Mutating a nanobody against a single-stranded DNA-binding protein

The starting design was a nanobody (VHH) whose three CDR loops lay across strands and neighboring loops of its target, a single-stranded DNA-binding protein from Brevibacteriaceae.

Target sequence: MSLPVLDITGNLTNNPDLRFSPSGTAIANVHIAANDSRRNQSGEWETVRSLFLGATAFNENAETLGNASKGQRVRLIGRLQTEEWEDKQTGEKRSAIKLLVDFVSVYPPRQQGGAPQQHAGVQQGGWGDPNGAEPPF

Starting nanobody sequence: QVQLQESGGGLVQAGGSLRLSCAASGISSDFLFVAWYRQTPGKQRERIAIINFLGSTSYVDSVKGRFTISRDDAKNTMYLQMNSLIPEDTAVYYCNLLMPRGWAIEEFWGRGTQVTVSS

Structure prediction before any mutation:
Amino acid sequence: MSLPVLDITGNLTNNPDLRFSPSGTAIANVHIAANDSRRNQSGEWETVRSLFLGATAFNENAETLGNASKGQRVRLIGRLQTEEWEDKQTGEKRSAIKLLVDFVSVYPPRQQGGAPQQHAGVQQGGWGDPNGAEPPF
Amino acid sequence: QVQLQESGGGLVQAGGSLRLSCAASGISSDFLFVAWYRQTPGKQRERIAIINFLGSTSYVDSVKGRFTISRDDAKNTMYLQMNSLIPEDTAVYYCNLLMPRGWAIEEFWGRGTQVTVSS
Repeated sequence: MSLPVLDITGNLTNNPDLRFSPSGTAIANVHIAANDSRRNQSGEWETVRSLFLGATAFNENAETLGNASKGQRVRLIGRLQTEEWEDKQTGEKRSAIKLLVDFVSVYPPRQQGGAPQQHAGVQQGGWGDPNGAEPPF
Repeated sequence: QVQLQESGGGLVQAGGSLRLSCAASGISSDFLFVAWYRQTPGKQRERIAIINFLGSTSYVDSVKGRFTISRDDAKNTMYLQMNSLIPEDTAVYYCNLLMPRGWAIEEFWGRGTQVTVSS
């Protein structure tokens, strides 16, 4: 007896909600967005279709995912399941397909941080002059 | 409950500008995208602008360069700035929001606001 396997690469739509159970089990909840995109006639990327999916990870996978942030690109491999719950506001019973994560890979961020404002005497670079390192103790 | 309310429609002369607003209440998580649709009588509803959770925007060709979608996260309000309006822009404009609610992905619609562009 097995659940369907999904291998999905996409962007996190929210910061992971990392929590720990009373027994110390790490739990991380996220949503992921995957897009099917094509270049259009102008050479610009255009999203054709999207998939949005909730995912839960446990233990080491949860901690790995918990170090990621909204917008970060990740690859999740796991098993699809129906999740059932009760809406806290309405009392309505709800269900949705959710990914139970077996594997997480978090891709490095592409952008490097830098000062967006440069005119107000912003110091160059993060590399330091030895002079800046000492008195500040 | 999530509720969407459009405003800012009305009558405007060709060449004029309008800014539509879409106020969202009951939002408890990040939206996945916001879109503006429009519908003229006898035609299917058309998505004309979209902004996603990463801030990326897309427009249909008929409004590119004239319309700008934006958002104000502090007010949970999304905007459509419409410049250089032409009579063909006359339509009912709808705000559309997609977001998670629990584990489900849910879609919400506003009631629409009429925009009429006179020549």

However plausible, all structures and binding effects described here were computed, not measured. Residues are numbered sequentially along each chain, without an antibody numbering scheme.

In CDR3, W103 nestled among target residues N29, H31, G54, A55, E83, W85 and K98. Around it, P100 met target H31, A104 met target W85, and L98 and I105 rested on target F52. Binder R101 and E106 formed salt bridges with target D87 and R94, respectively, although R101 also lay near the positive charge of R94.

In CDR1, L32 touched target T13 and F52, and D30 paired with target K70, a lysine also close to framework R71. In CDR2, F53 covered target N11, L12, T13, A33 and K70, with L54 against target N11 and G71. This design was the first reference, meaning the best design so far, from which each trial was built.

In trial 1, R101M/A104D was predicted to be highly detrimental to binding relative to the reference. The variant could not be placed reliably on the target. Methionine could not keep the salt bridge to target D87, and aspartate put a charge where alanine had met target W85. Either might have been responsible, and both were discarded.

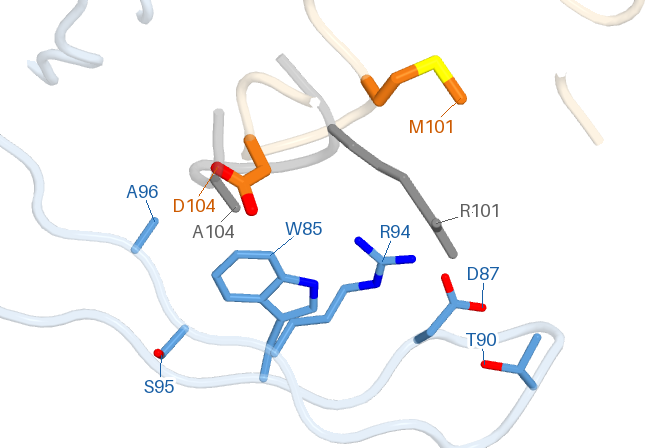
R101M/A104D near target W85, D87 and R94, with old side chains in gray, new ones in orange and target residues in blue. Dashes in these pictures mark polar contacts in a single prediction; the description keeps to bonds found in a majority of the models.

Trial 2 introduced L32F/F33G, and predicted affinity rose above that of the reference. Binder F32 kept leucine's contacts with target T13 and F52 and added H31, while G33 gave up a marginal contact with target F52. The pose shifted. The ring may have filled this partly aromatic patch better, or removing its bulky neighbor may have let the loop settle. Both mutations entered the reference.

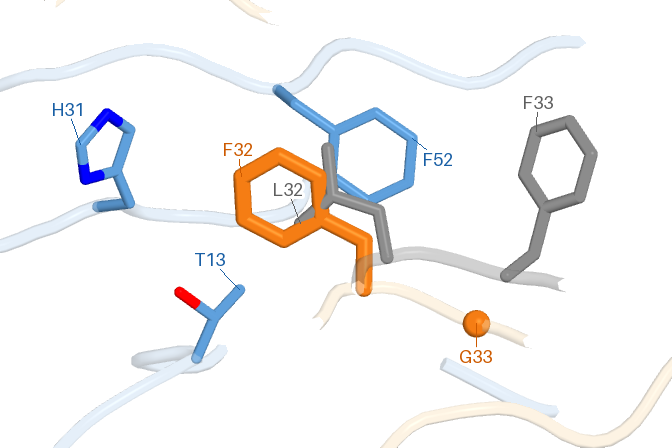
L32F/F33G beside target T13, H31 and F52.

In trial 3, the computed effect of R101L/W103F, judged against the reference, was a reduction in binding. L101 lost the salt bridge to target D87, and the smaller ring of F103 no longer reached target H31 or A55. In the altered pose, binder D30 gained packing with target N14, but binder N52 left target F137. The losses apparently outweighed the gain, and the reference stood.

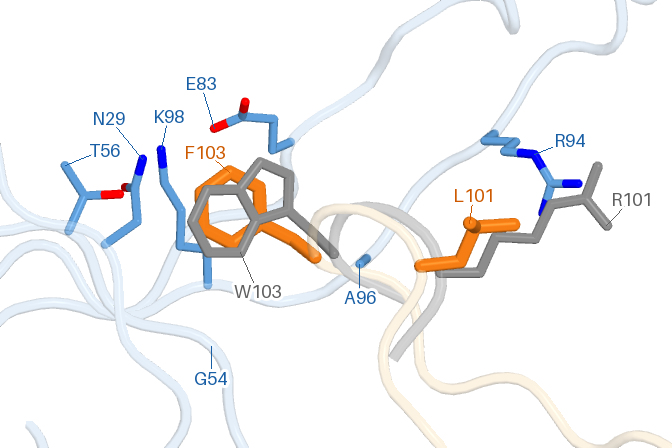
R101L/W103F among target N29, G54, E83, R94 and K98.

The F53I/R101G variant of trial 4 was modelled as a far weaker binder than the reference and was dropped. It had no dependable pose. Binder F53 had spread its ring over target N11, L12, T13, A33, K70 and F137, a surface that isoleucine probably could not cover, while glycine removed the charge that had paired with target D87.

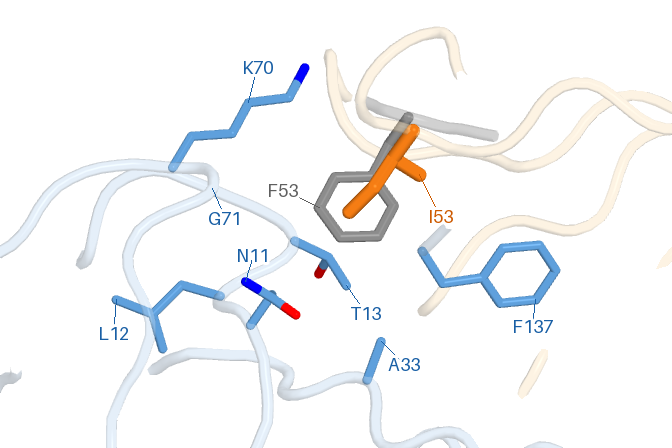
F53I laid onto the earlier design's pose, near target L12, T13, A33 and K70.

Trial 5 produced S56F/G102L, which was expected to associate much less readily than the reference. Binder S56 had rested on target P136, and G102 had grazed target H31 and W85. Leucine may have crowded or stiffened the loop beside binder W103, but with no trustworthy pose the cause stayed uncertain. Neither mutation was kept.

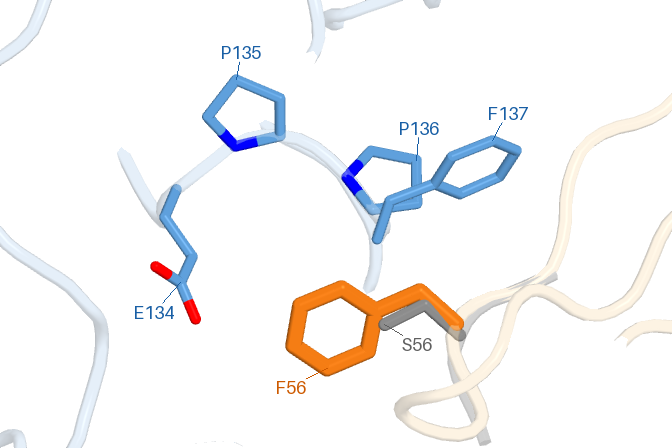
S56F laid onto the earlier design's pose, beside target P135, P136 and F137.

Owing to D30L/I50M, the predicted complex in trial 6 weakened greatly, and the reference was retained. Binder D30 had only brushed target N14, and I50 had lacked a consistent partner. These sparse contacts did not explain the loss, and the variant's position on the target was unresolved.

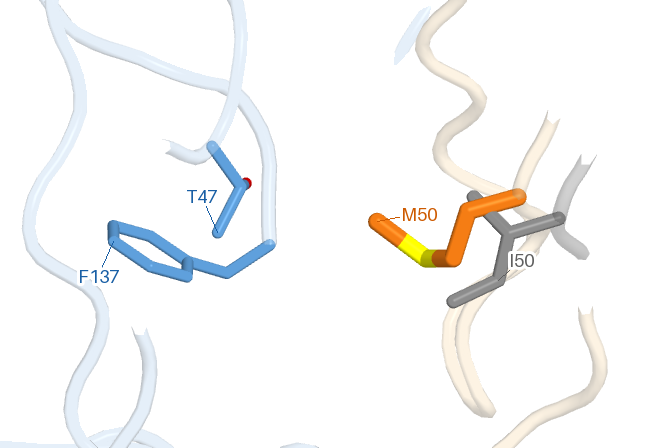
I50M with target T47 and F137.

In trial 7, D30E/I50T was predicted to be very harmful to binding compared with the reference. E30 skimmed target T13 and N14, and T50, like the isoleucine before it, made no lasting contact. Binder N52 lost its packing against target F137, which seemed too little to explain so large a decline. The pair was rejected.

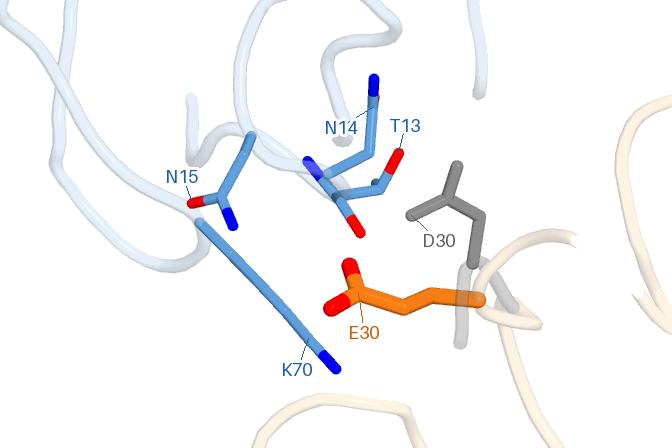
D30E near target T13, N14, N15 and K70.

Trial 8 brought V34W/M99A, which raised the modelled affinity relative to the reference. W34 made only glancing contact with target W127, position 99 had no steady partner before or after, and binder N52 left target F137. The direct contacts explained little, so the benefit may have come through the shape of the binder's loops. Both mutations were carried forward. In this new reference, the target's glycine-rich tail lay along the binder, with its W127 against binder A35 and L98.

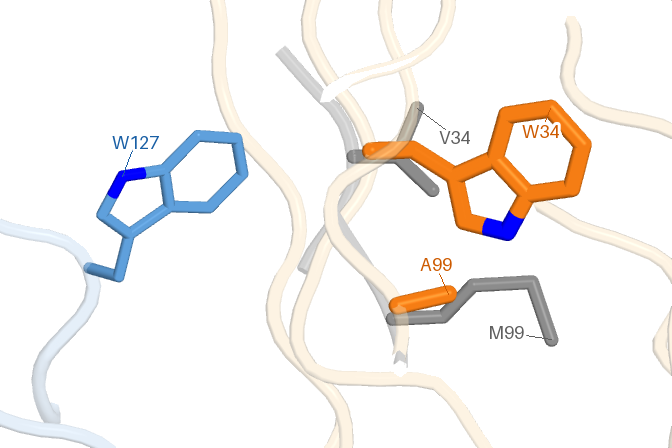
V34W/M99A with target W127.

The effect of A35F/N52H in trial 9 was a fall in computed binding against the reference. Phenylalanine lost alanine's contact with target W127, and histidine exchanged a hydrogen bond to the backbone of target G128 for packing on F137. The pose moved, separating binder L98 from target W127 and binder F53 from target L12. The larger side chains may have displaced the tail, and neither was adopted.

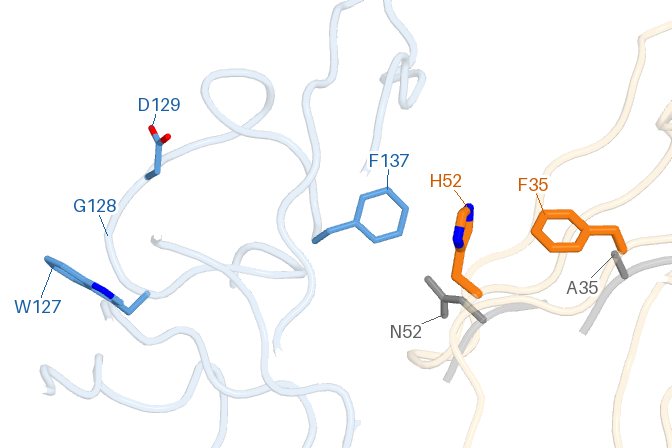
A35F/N52H near target W127, G128, D129 and F137.

The L54Q/T57Y variant, built in trial 10, was predicted to bind about as strongly as the reference. Q54 brushed target N11 and G71 much as leucine had, and Y57 traded a faint contact with target G121 for others with Q118 and H119. Both positions appeared peripheral. New contacts from binder D30 to target N14 and from binder R47 to the backbone of target Q124 brought no clear advantage, so the reference was unchanged.

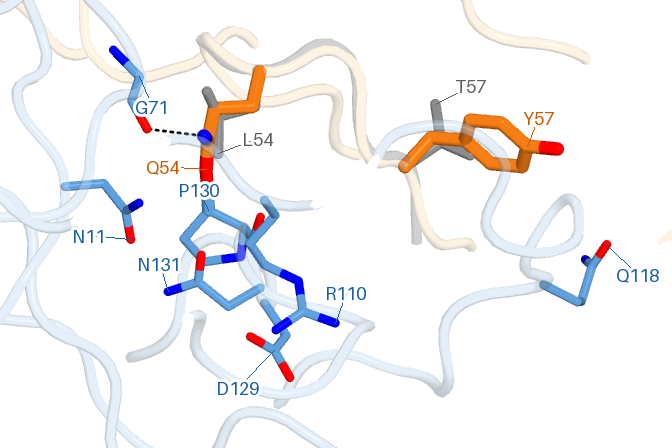
L54Q/T57Y near target N11, G71, Q118 and D129.

Trial 11 gave F32Y/W103L, a variant expected to associate far less readily than the reference. No credible pose emerged, and it was set aside. Leucine probably could not span tryptophan's broad site between target N29, H31, W85 and K98, although the added hydroxyl at binder position 32 could also have contributed.

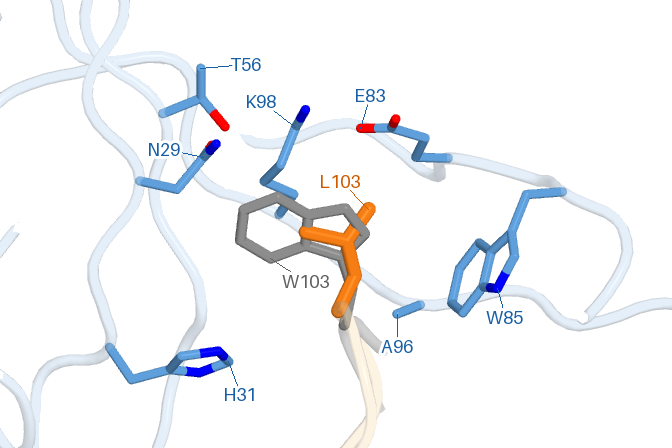
W103L among target N29, H31, E83, W85 and K98.

With F32Y/F53W in trial 12, the modelled complex weakened relative to the reference. Y32 retained target T13, H31 and F52. W53 hydrogen-bonded to the backbone of target L12 and reached target F52, but left N11, and the pose changed. Two enlarged rings sharing target T13 may have fitted less comfortably despite the new bond. Both phenylalanines stayed.

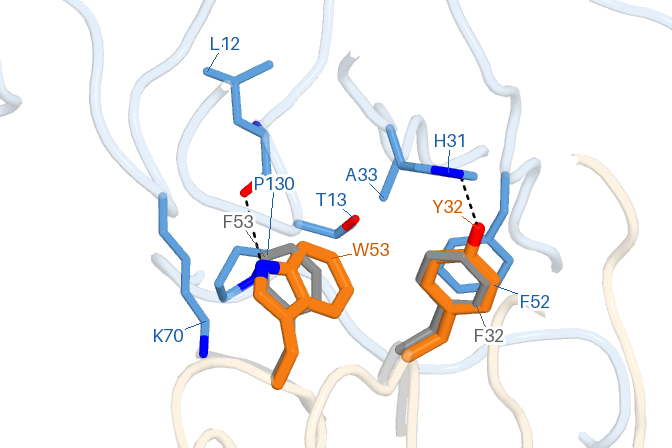
F32Y/F53W beside target L12, T13, H31, F52 and K70.

In trial 13, F32W/S58N was computed to be strongly detrimental relative to the reference. W32 preserved the old packing and added a hydrogen bond to target T13, and binder D30 gained target N14. However, N58 lost serine's packing on target V122 and Q123 and its bond to the Q123 backbone, while binder A35 lost target W127. A looser hold on the tail was one plausible cause, and excess bulk at position 32 another. Neither mutation was retained.

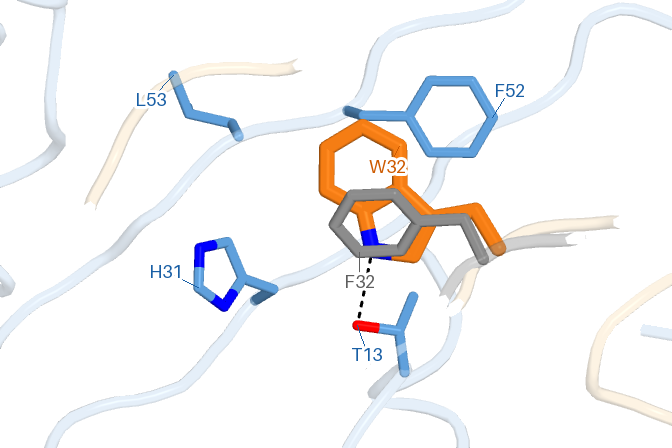
F32W beside target T13, H31, F52 and L53.

Trial 14 introduced S56Y/S58A, and expected affinity rose over that of the reference. Where serine had touched target P130, Y56 lay along G128, D129 and P130. A58 kept target V122 but gave up the hydrogen bond to Q123. Framework R47 now bonded to the backbone of target Q123 and Q124, and binder L54 settled against target N11. Broader packing on the tail, with arginine taking over the backbone bonding, probably helped. This variant became the reference.

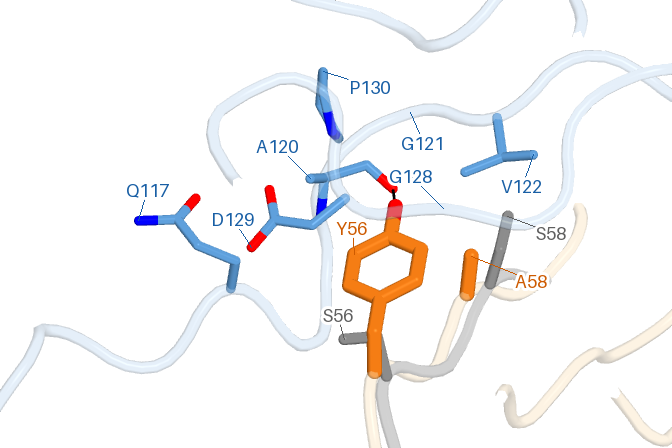
S56Y/S58A along target V122, G128, D129 and P130.

The predicted effect of I50V/A104E in trial 15 was a large reduction in binding against the reference. E104 stayed on target W85 and gained a salt bridge with R94, but the shorter V50 lost the contacts that isoleucine by then made with target V122 and W127. As the pose shifted, binder A35 lost target W127, and R47 lost its bonds to target Q123 and Q124. The new charge pair apparently could not offset release of the tail, and the variant was dropped.

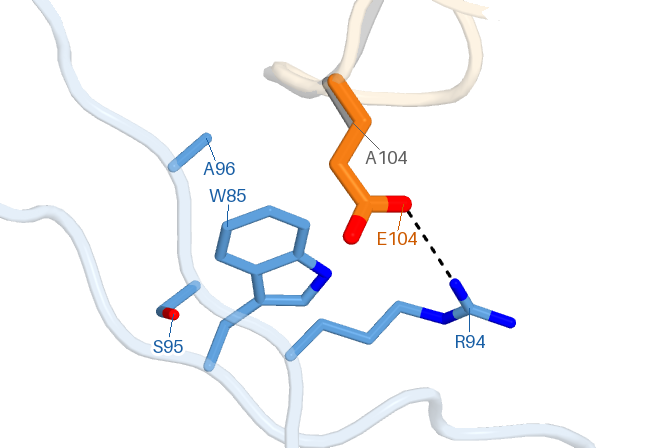
A104E near target W85, R94 and A96.

The F31Y/E106L variant of trial 16 was modelled as a much weaker binder than the reference and was not kept. Its placement was uncertain. Binder F31 had only grazed target T13, whereas E106 had paired with target R94. Removing that negative charge may have left the repulsion between R94 and binder R101 unbalanced, though a cost from tyrosine could not be excluded.

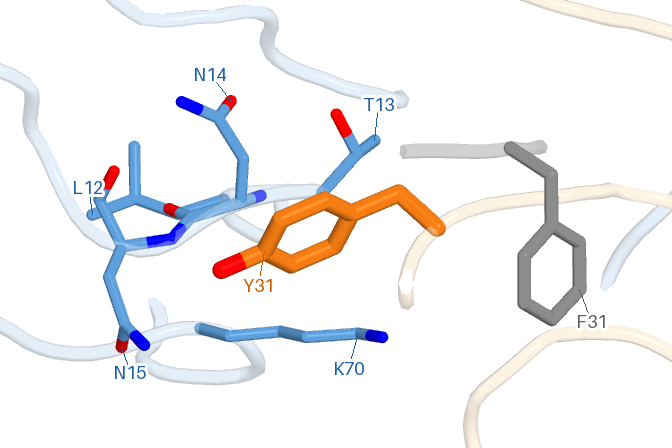
F31Y laid onto the earlier design's pose, near target T13, N14 and K70.

Trial 17 yielded G33K/A104F, which was expected to associate far less readily than the reference. Binder G33 had sat at the edge of target W127, and A104 against target W85. Either site may have lacked room for a large side chain, but no reliable pose was available to show it. The small residues were retained.

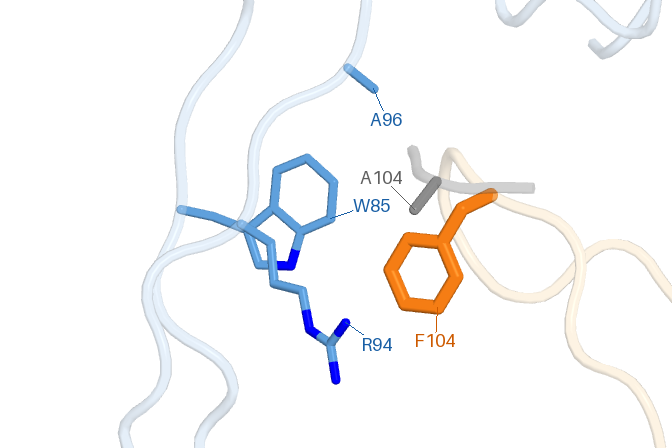
A104F beside target W85, R94 and A96.

Owing to G33L/Y59F, the computed complex in trial 18 weakened, and the reference stood. Neither new side chain held a steady contact. The pose shifted, bringing binder R71 near the like charge of target K70, parting binder A35 from target W127 and breaking the bonds from R47 to target Q123 and Q124. Since Y59 had also lacked a partner, the harm was probably indirect, perhaps through added bulk in CDR1.

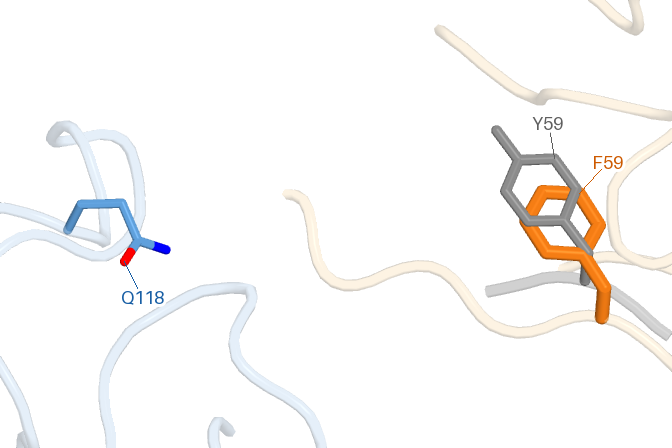
Y59F with target Q118.

The best design overall was that of trial 14, which carried L32F/F33G/V34W/S56Y/S58A/M99A. It had a confidently modelled interface and was predicted to bind far better than the starting design.

Final nanobody sequence: QVQLQESGGGLVQAGGSLRLSCAASGISSDFFGWAWYRQTPGKQRERIAIINFLGYTAYVDSVKGRFTISRDDAKNTMYLQMNSLIPEDTAVYYCNLLAPRGWAIEEFWGRGTQVTVSS

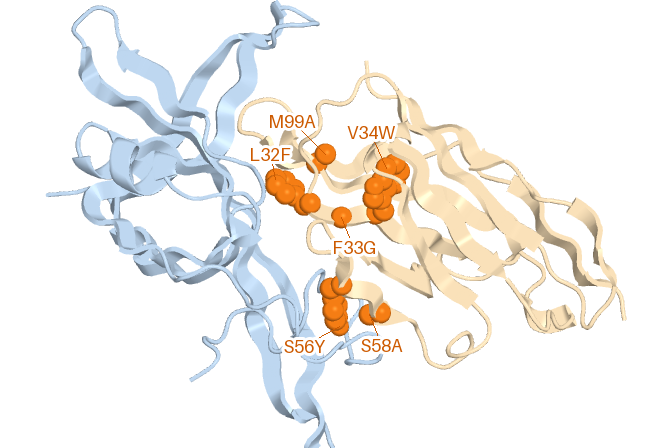
The whole final complex, with the target in pale blue, the binder in pale orange and side chains that differ from the start as orange spheres.

Because mutations came in pairs, the preferences of single positions remained inferences. On the target's strands and adjoining loops, the predictions favored well-fitted aromatic binder residues: W103 in the broad site around target H31 and W85, F32 over target T13, H31 and F52, and F53 against target L12, T13, A33 and K70. Nonpolar L98, P100, A104 and I105 supported them, and R101 and E106 supplied charges complementary to target D87 and R94.

The predictions also favored holding the target's tail, with binder A35, I50 and L98 around its W127, Y56 along its G128 to P130, a small A58 at its V122, and R47 and N52 hydrogen-bonding to its backbone. They disfavored variants that shrank the aromatics at binder positions 53 or 103, enlarged F32 or F53, added bulk at 33, 35, 102 or 104, replaced I50, or removed the CDR3 salt bridges. An extra hydrogen bond or salt bridge was not enough to improve predicted binding when the surrounding fit was disturbed.